The target was an alpha/beta hydrolase from Seleniivibrio, possibly a single domain of it: MKLLYFPGIQSIIAEEYDFAQSYKLVHLMEICDCEVFDYRNFDSKKTIERVRNYDVLFGSSFGGYFAFNMAVITGQKCISVNPSLYLDKRFSTLMEQYPNKLSFIKPAQVAAIKAEPMKSKHPNIHIMMNMDDEVLDSHKIVGIAERFGCNIYRYEKGGHQSSNFIGEMLPAIKQILSE

The starting design was a 76-residue minibinder: SNLALGRFLLQVLLAFEKVYAGDPEFKENKDAVKAFIEKMEAGQSVSSEEFRELFRRARRFILKIFDDNNVRSFFQ

Computed backbone of the complex, before any changes:
């Protein structure tokens, strides 16, 4: 089983180790043949064609936006954890904060992959949301996921960094990957 | 990409370098992942078999690091 991992924004902007991203990836590597998406080569049309070569798209936070929209377009199995599903509305602000580190990707490219609902339900897409996320508006994200008819997994506690990853999310992920 | 995957694995190893400074298996995995990254950045090719074996070993050792340091408890 081939998994394409869309990492969070810390993979681009961090000066230091991104412990939460690496922790998720290393556990996924135990159960899947993983590759990591490289945002430096982002092109929306090429990415849509590339993701068809993978059995599952996985995204966290920033990367959850990319994985989600690709899966709406392609019908690929998708798991998005605490996803920034309204990233297209936030990205210009992120560029103002990190103009040098984000200079290789433009707001228009982020907006270009935004998908509309293809149908009333998208059962291929699994959204895992910690309702206590301190970075993202969890109710807004759940609302978007509901409009797309996704499978939604709500957790009371875990925060943006997914402190509940091993105890709650990973068991559900393993079940999703077995289907 | 495999280069981006290698960079993530190196980040984990470097984060635990102080703890594992005298461990020869740590040094072996760190040096191997670092050499892979250097090859890829230089535009050199690495066979699919060499890549899979490298990352299989590195992943196994990193899971051991996580167990040894109770990283699960940190995220629970």
């Amino acid at each position: 089983m081939k998994l394409l991992y869309f990492p969070g924004i810390q993979s681009i902007i961090a000066e230091e180790y991104d412990f939460a991203q690496s922790y998720k990836l290393v556990h996924l590597m135990e159960i899947c043949d993983c590759e990591v998406f490289d945002y430096r080569n982002f092109d929306s049309k090429k990415t849509i064609e590339r993701v068809r070569n993978y059995d599952v798209l996985f995204g966290s936070s920033f990367g959850g936006y990319f994985a989600f929209n690709m899966a709406v377009i392609t019908g690929q199995k998708c798991i998005s954890v605490n996803p920034s599903l309204y990233l297209d509305k936030r990205f210009s602000t992120l560029m103002e904060q990190y103009p040098n580190k984000l200079s290789f990707i433009k707001p228009a490219q982020v907006a270009a992959i935004k998908a509309e609902p293809m149908k009333s339900k998208h059962p291929n897409i699994h959204i895992m949301m910690n309702m206590d996320d301190e970075v993202l508006d969890s109710h807004k994200i759940v609302g978007i996921a509901e409009r797309f008819g996704c499978n939604i997994y709500r957790y009371e506690k875990g925060g943006h960094q997914s402190s509940n990853f091993i105890g709650e999310m990973l068991p559900a992920i393993k079940q999703i990957l077995s289907e | 990409s495999n280069l981006a995957l290698g960079r993530f694995l190196l980040q984990v190893l470097l984060a635990f370098e102080k703890v594992y400074a005298g461990d020869p298996e740590f040094k072996e995995n760190k040096d191997a992942v670092k050499a892979f990254i250097e090859k890829m950045e230089a535009g050199q090719s690495v066979s699919s078999e060499e890549f899979r074996e490298l990352f299989r070993r590195a992943r196994r050792f990193i899971l051991k690091i996580f167990d040894d340091n109770n990283v699960r408890s940190f995220f629970q």

The site centred on a target helix bearing F19, Y23, L25, V26, M29 and E30, flanked by a loop carrying Y17 and a strand running from D33 to V36. The binder met it with helices 1, 3 and 4. Nothing was measured in a lab: all structures and effects were computed. Each variant was compared with the parent, the best design up to that point.

The first variant, L9→W/A15→Q, was expected to hurt. In helix 1, L9 had rested against the target's M29, and A15 against its Y17. Either larger side chain may have crowded the interface, but the variant could not be placed reliably, and the starting design remained the parent.

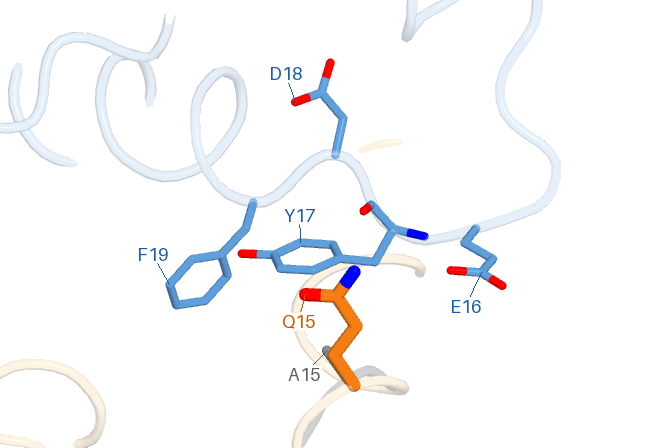
A15→Q overlaid on the parent's pose near target Y17 and F19, with the old side chain gray, the new one orange and target residues blue. In every panel, a dashed line is a polar contact in that particular model; the description keeps to bonds found in a majority of the models.

For R59→E, in helix 3, the predicted effect was negative. The arginine had lain against the target's M29 and E30, so glutamate probably set one negative charge beside another. The binding pose became uncertain, and the parent stayed.

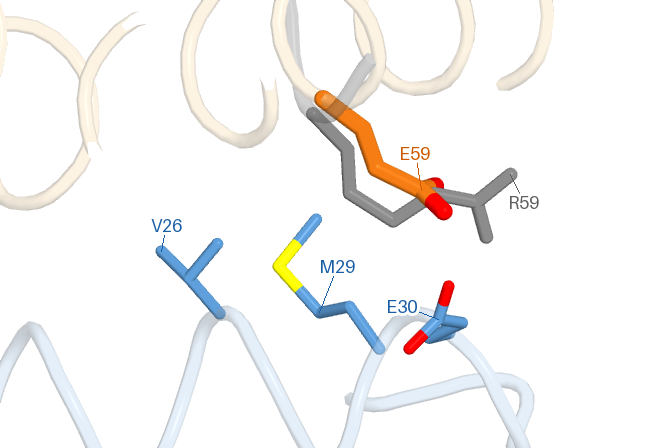
R59→E overlaid on the parent's pose, with target V26, M29 and E30.

N2→Y was expected to help, and it was carried forward. At the start of helix 1, asparagine had only grazed the target's E35. Tyrosine leaned on that residue and hydrogen-bonded to neighbouring D33, a plausible benefit of a long ring tipped with a hydroxyl.

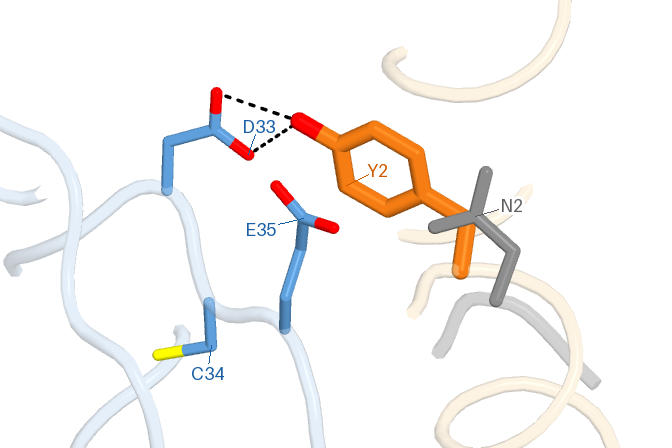
N2→Y beside target D33, C34 and E35.

F8→E had a strongly negative predicted effect and was dropped. This helix 1 ring had nestled among the target's P7, S11, Q21 and L25. No dependable pose emerged, perhaps because a charge is costly to bury against proline and leucine.

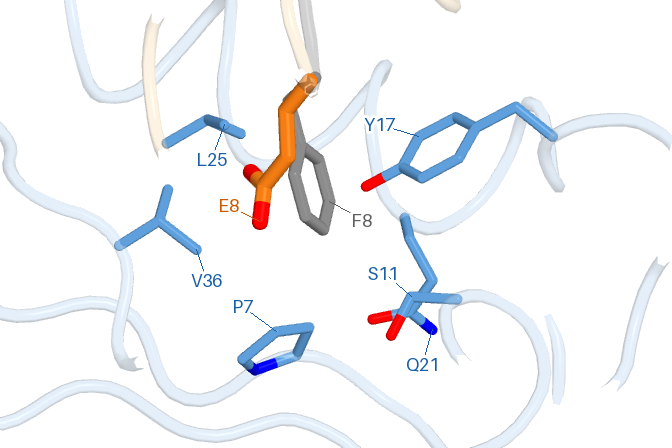
F8→E overlaid on the parent's pose, with target P7, S11, Q21 and L25.

L5→Q/V12→L was expected to hurt badly, so the parent stood. In helix 1, L5 had covered the target's hydrophobic L25, M29 and V36, while V12 touched its Y17. A polar amide seemed ill suited to that greasy patch, although the unresolved pose left either mutation a possible cause.

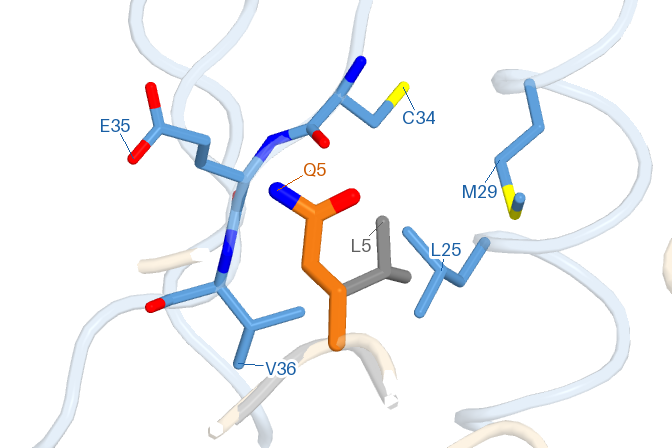
L5→Q overlaid on the parent's pose, with target L25, M29 and V36.

The predicted effect of L5→F/F75→D was strongly negative, and neither mutation was kept. Helix 4's F75 had fitted against the target's F19, A20, Y23 and S163. Aspartate replaced that nonpolar surface with a charge, while phenylalanine may have been too bulky at position 5. The variant had no trustworthy placement.

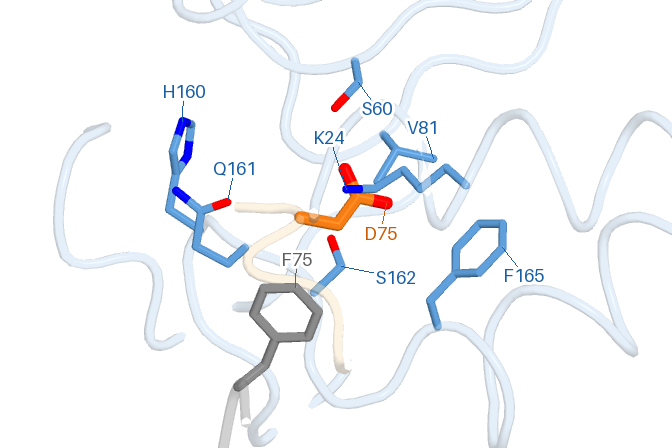
F75→D overlaid on the parent's pose, with target residues including H160, Q161 and S162.

With R59→N/F75→L, the predicted effect was positive, and this variant became the parent. R59 had hydrogen-bonded to the backbone of the target's M29. The shorter asparagine bonded instead to the target's V26 backbone and to E30, and lay against V26 and M29. Leucine preserved the contacts of F75.

Elsewhere, the binder's R60 gained a salt bridge to target E30 and its F74 reached target F19, while its F8 left target P7 and S11. The new polar links may have mattered, but neither mutation was tested alone.

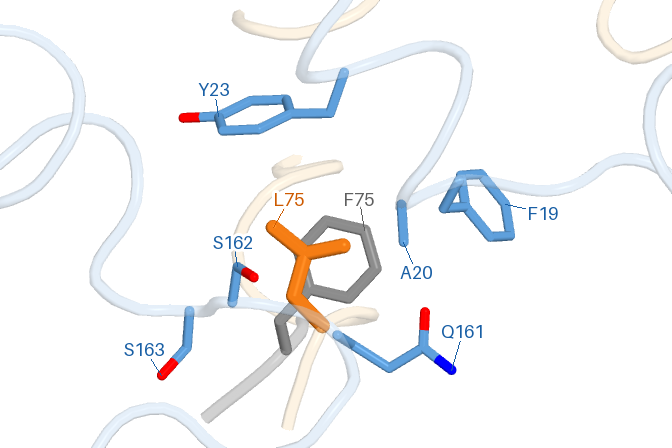
F75→L among target F19, A20, Y23 and S163.

F66→I was expected to do considerable harm and was discarded. This helix 3 ring had spanned the target's S22, Y23 and V26. Isoleucine is also hydrophobic, so the loss of a clear pose suggested that the ring's reach and flat shape mattered.

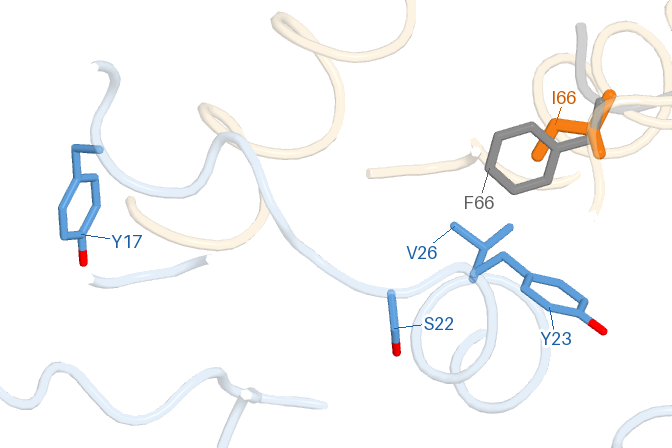
F66→I beside target S22, Y23 and V26.

Q11→K/N59→V had a large negative predicted effect, leaving the parent in place. Helix 1's Q11 had only brushed the target's Y17, whereas N59 had hydrogen-bonded to its V26 and E30. Valine's side chain cannot form such bonds, which may explain the uncertain pose, though the added lysine could also have contributed.

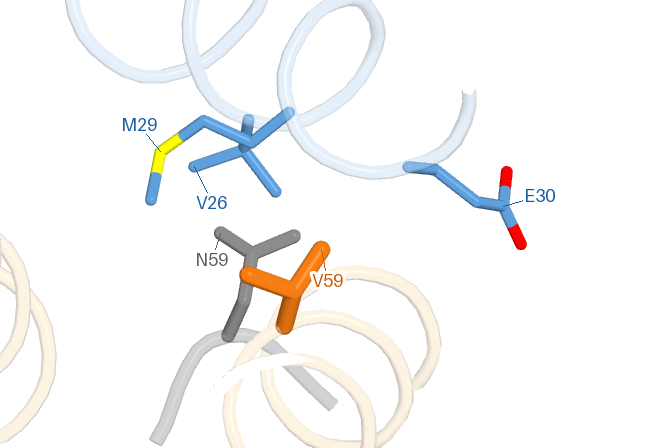
N59→V with target V26, M29 and E30.

R60→K/R72→I/L75→A was expected to hurt severely and went no further. R60 had paired with the target's E30, R72 in helix 4 had touched its Y23, and L75 had covered the patch around its F19. Lysine retained the charge, but alanine gave up most of leucine's nonpolar surface. Without a reliable complex, these effects could not be separated.

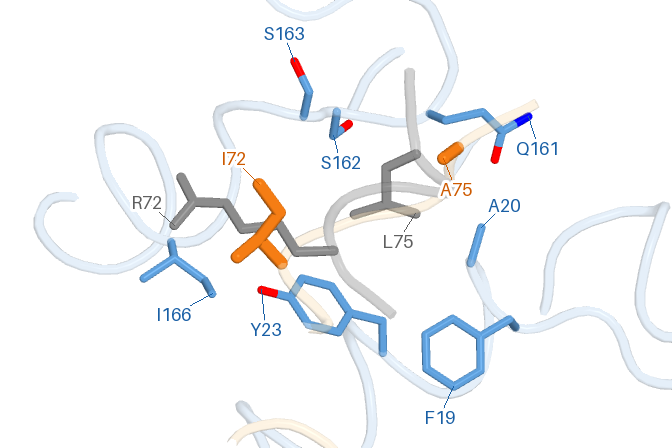
L75→A and R72→I near target F19, A20, Y23 and I166.

For Y2→P/V12→T/L63→Q, the predicted effect was strongly negative, and the parent was retained. Proline removed the hydroxyl that bonded to target D33, and threonine added polarity beside target Y17. Glutamine replaced a helix 3 leucine seated on the target's V26, H27 and E30. Any of these might have unsettled the pose.

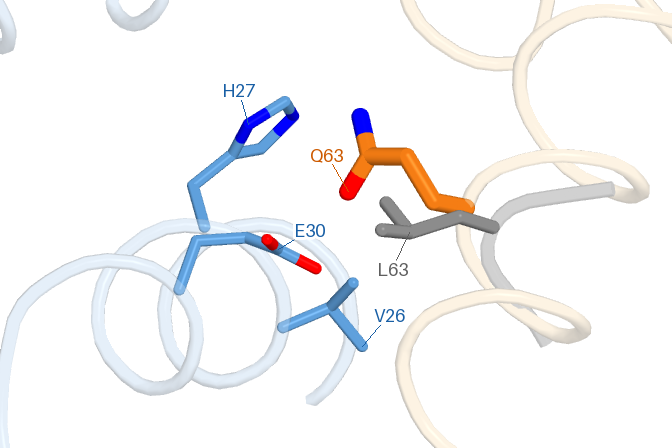
L63→Q with target V26, H27 and E30.

F51→R was expected to help and gave the next parent. The helix 3 phenylalanine had made no consistent contact, whereas arginine formed a salt bridge with the target's D33, displacing the binder's R52 as its partner. The binder's Y2 also settled against D33, and its F55 against target M29. Position 51 may have offered a better approach to the acid.

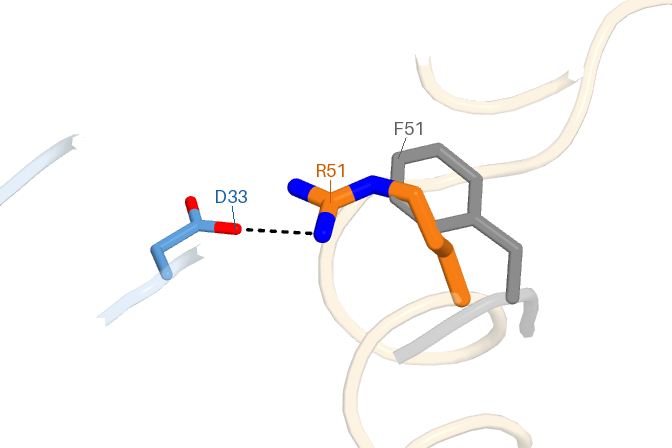
F51→R beside target D33.

The predicted effect of F8→Y was negative, so it was set aside. Tyrosine still touched the target's S22 and L25, and traded its Q21 for P7 and V36. Farther away, the binder's F74 and L75 both lost target F19. The extra hydroxyl may have shifted the binder enough to loosen helix 4.

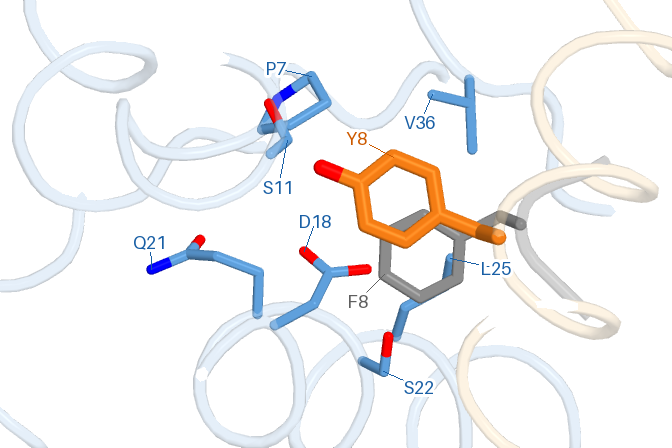
F8→Y among target P7, S22, L25 and V36.

A4→L/V12→T/V71→A was expected to help, and all three mutations passed into the parent. In helix 1, leucine extended alanine's contact with target V36 to D38, while threonine kept target Y17 and added a hydrogen bond to S22. In helix 4, alanine still touched target F19, as valine had.

The binder's S1 and L5 also gained contacts along the target strand, although its Y2 packed less against D33. No single mutation could be credited, but threonine at position 12 was evidently tolerable in this setting.

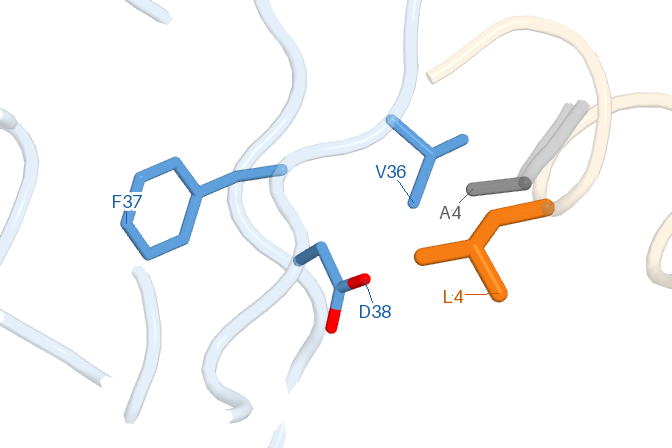
A4→L beside target V36, F37 and D38.

R52→Q/R60→E had a strongly negative predicted effect and was not adopted. In this parent, both helix 3 arginines formed salt bridges, R52 again with target D33 and R60 with target E30. Neutralizing one and reversing the other probably cost attraction and added repulsion, and the pose became doubtful.

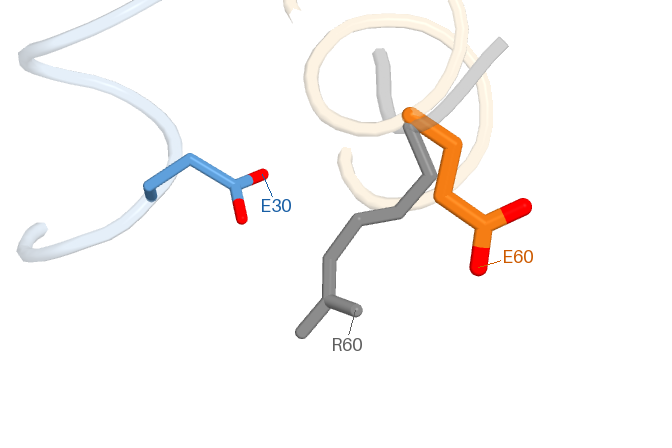
R60→E overlaid on the parent's pose, with target E30.

F8→V/R72→E was expected to help and was kept. F8 had touched the target's P7, S11, Q21, L25 and V36, while valine touched just S22 and L25. Glutamate held arginine's contact with target I166 and added Y23. The binder's F66 gained target H27, and its T12 lost Y17. These contacts did not clearly explain the gain, but a ring at position 8 appeared dispensable.

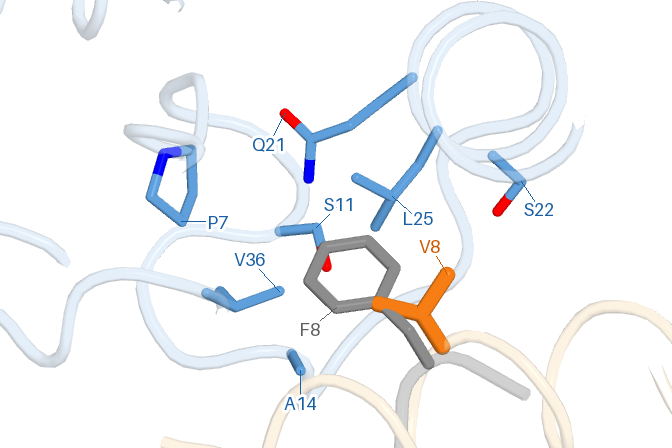
F8→V with target S11, Q21, S22 and L25.

That variant was the best overall, with a confidently modelled interface and a far better predicted result than the start: SYLLLGRVLLQTLLAFEKVYAGDPEFKENKDAVKAFIEKMEAGQSVSSEERRELFRRANRFILKIFDDNNAESFLQ

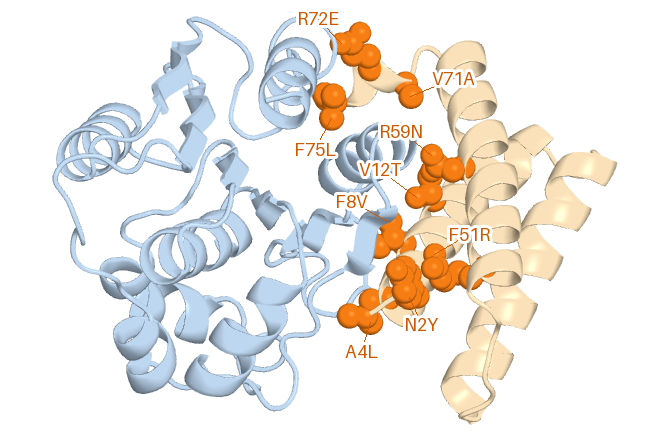
The whole final complex, with the target pale blue, the binder pale orange and side chains that differ from the start as orange spheres.

Taken together, the predictions favored nonpolar side chains along the target's central helix. The binder's L5, V8 and L9 covered the region around target L25 and M29, its I62 and L63 met V26, and its F66, F74 and L75 gathered around F19 and Y23. Position 66 preferred phenylalanine to isoleucine, whereas valine at 8 and leucine at 75 sufficed.

Around that core, the predictions favored hydrogen-bond donors and positive charges: binder Y2 and R51 for target D33, N59 and R60 for E30, and T12 for S22. They argued against glutamate or tyrosine at binder position 8 and glutamate at 59. On weaker evidence, from combined mutations, they also disfavored polar replacements at 5, 63 and 75, shrinking 75 to alanine, and removing the positive charges facing target E30 and D33.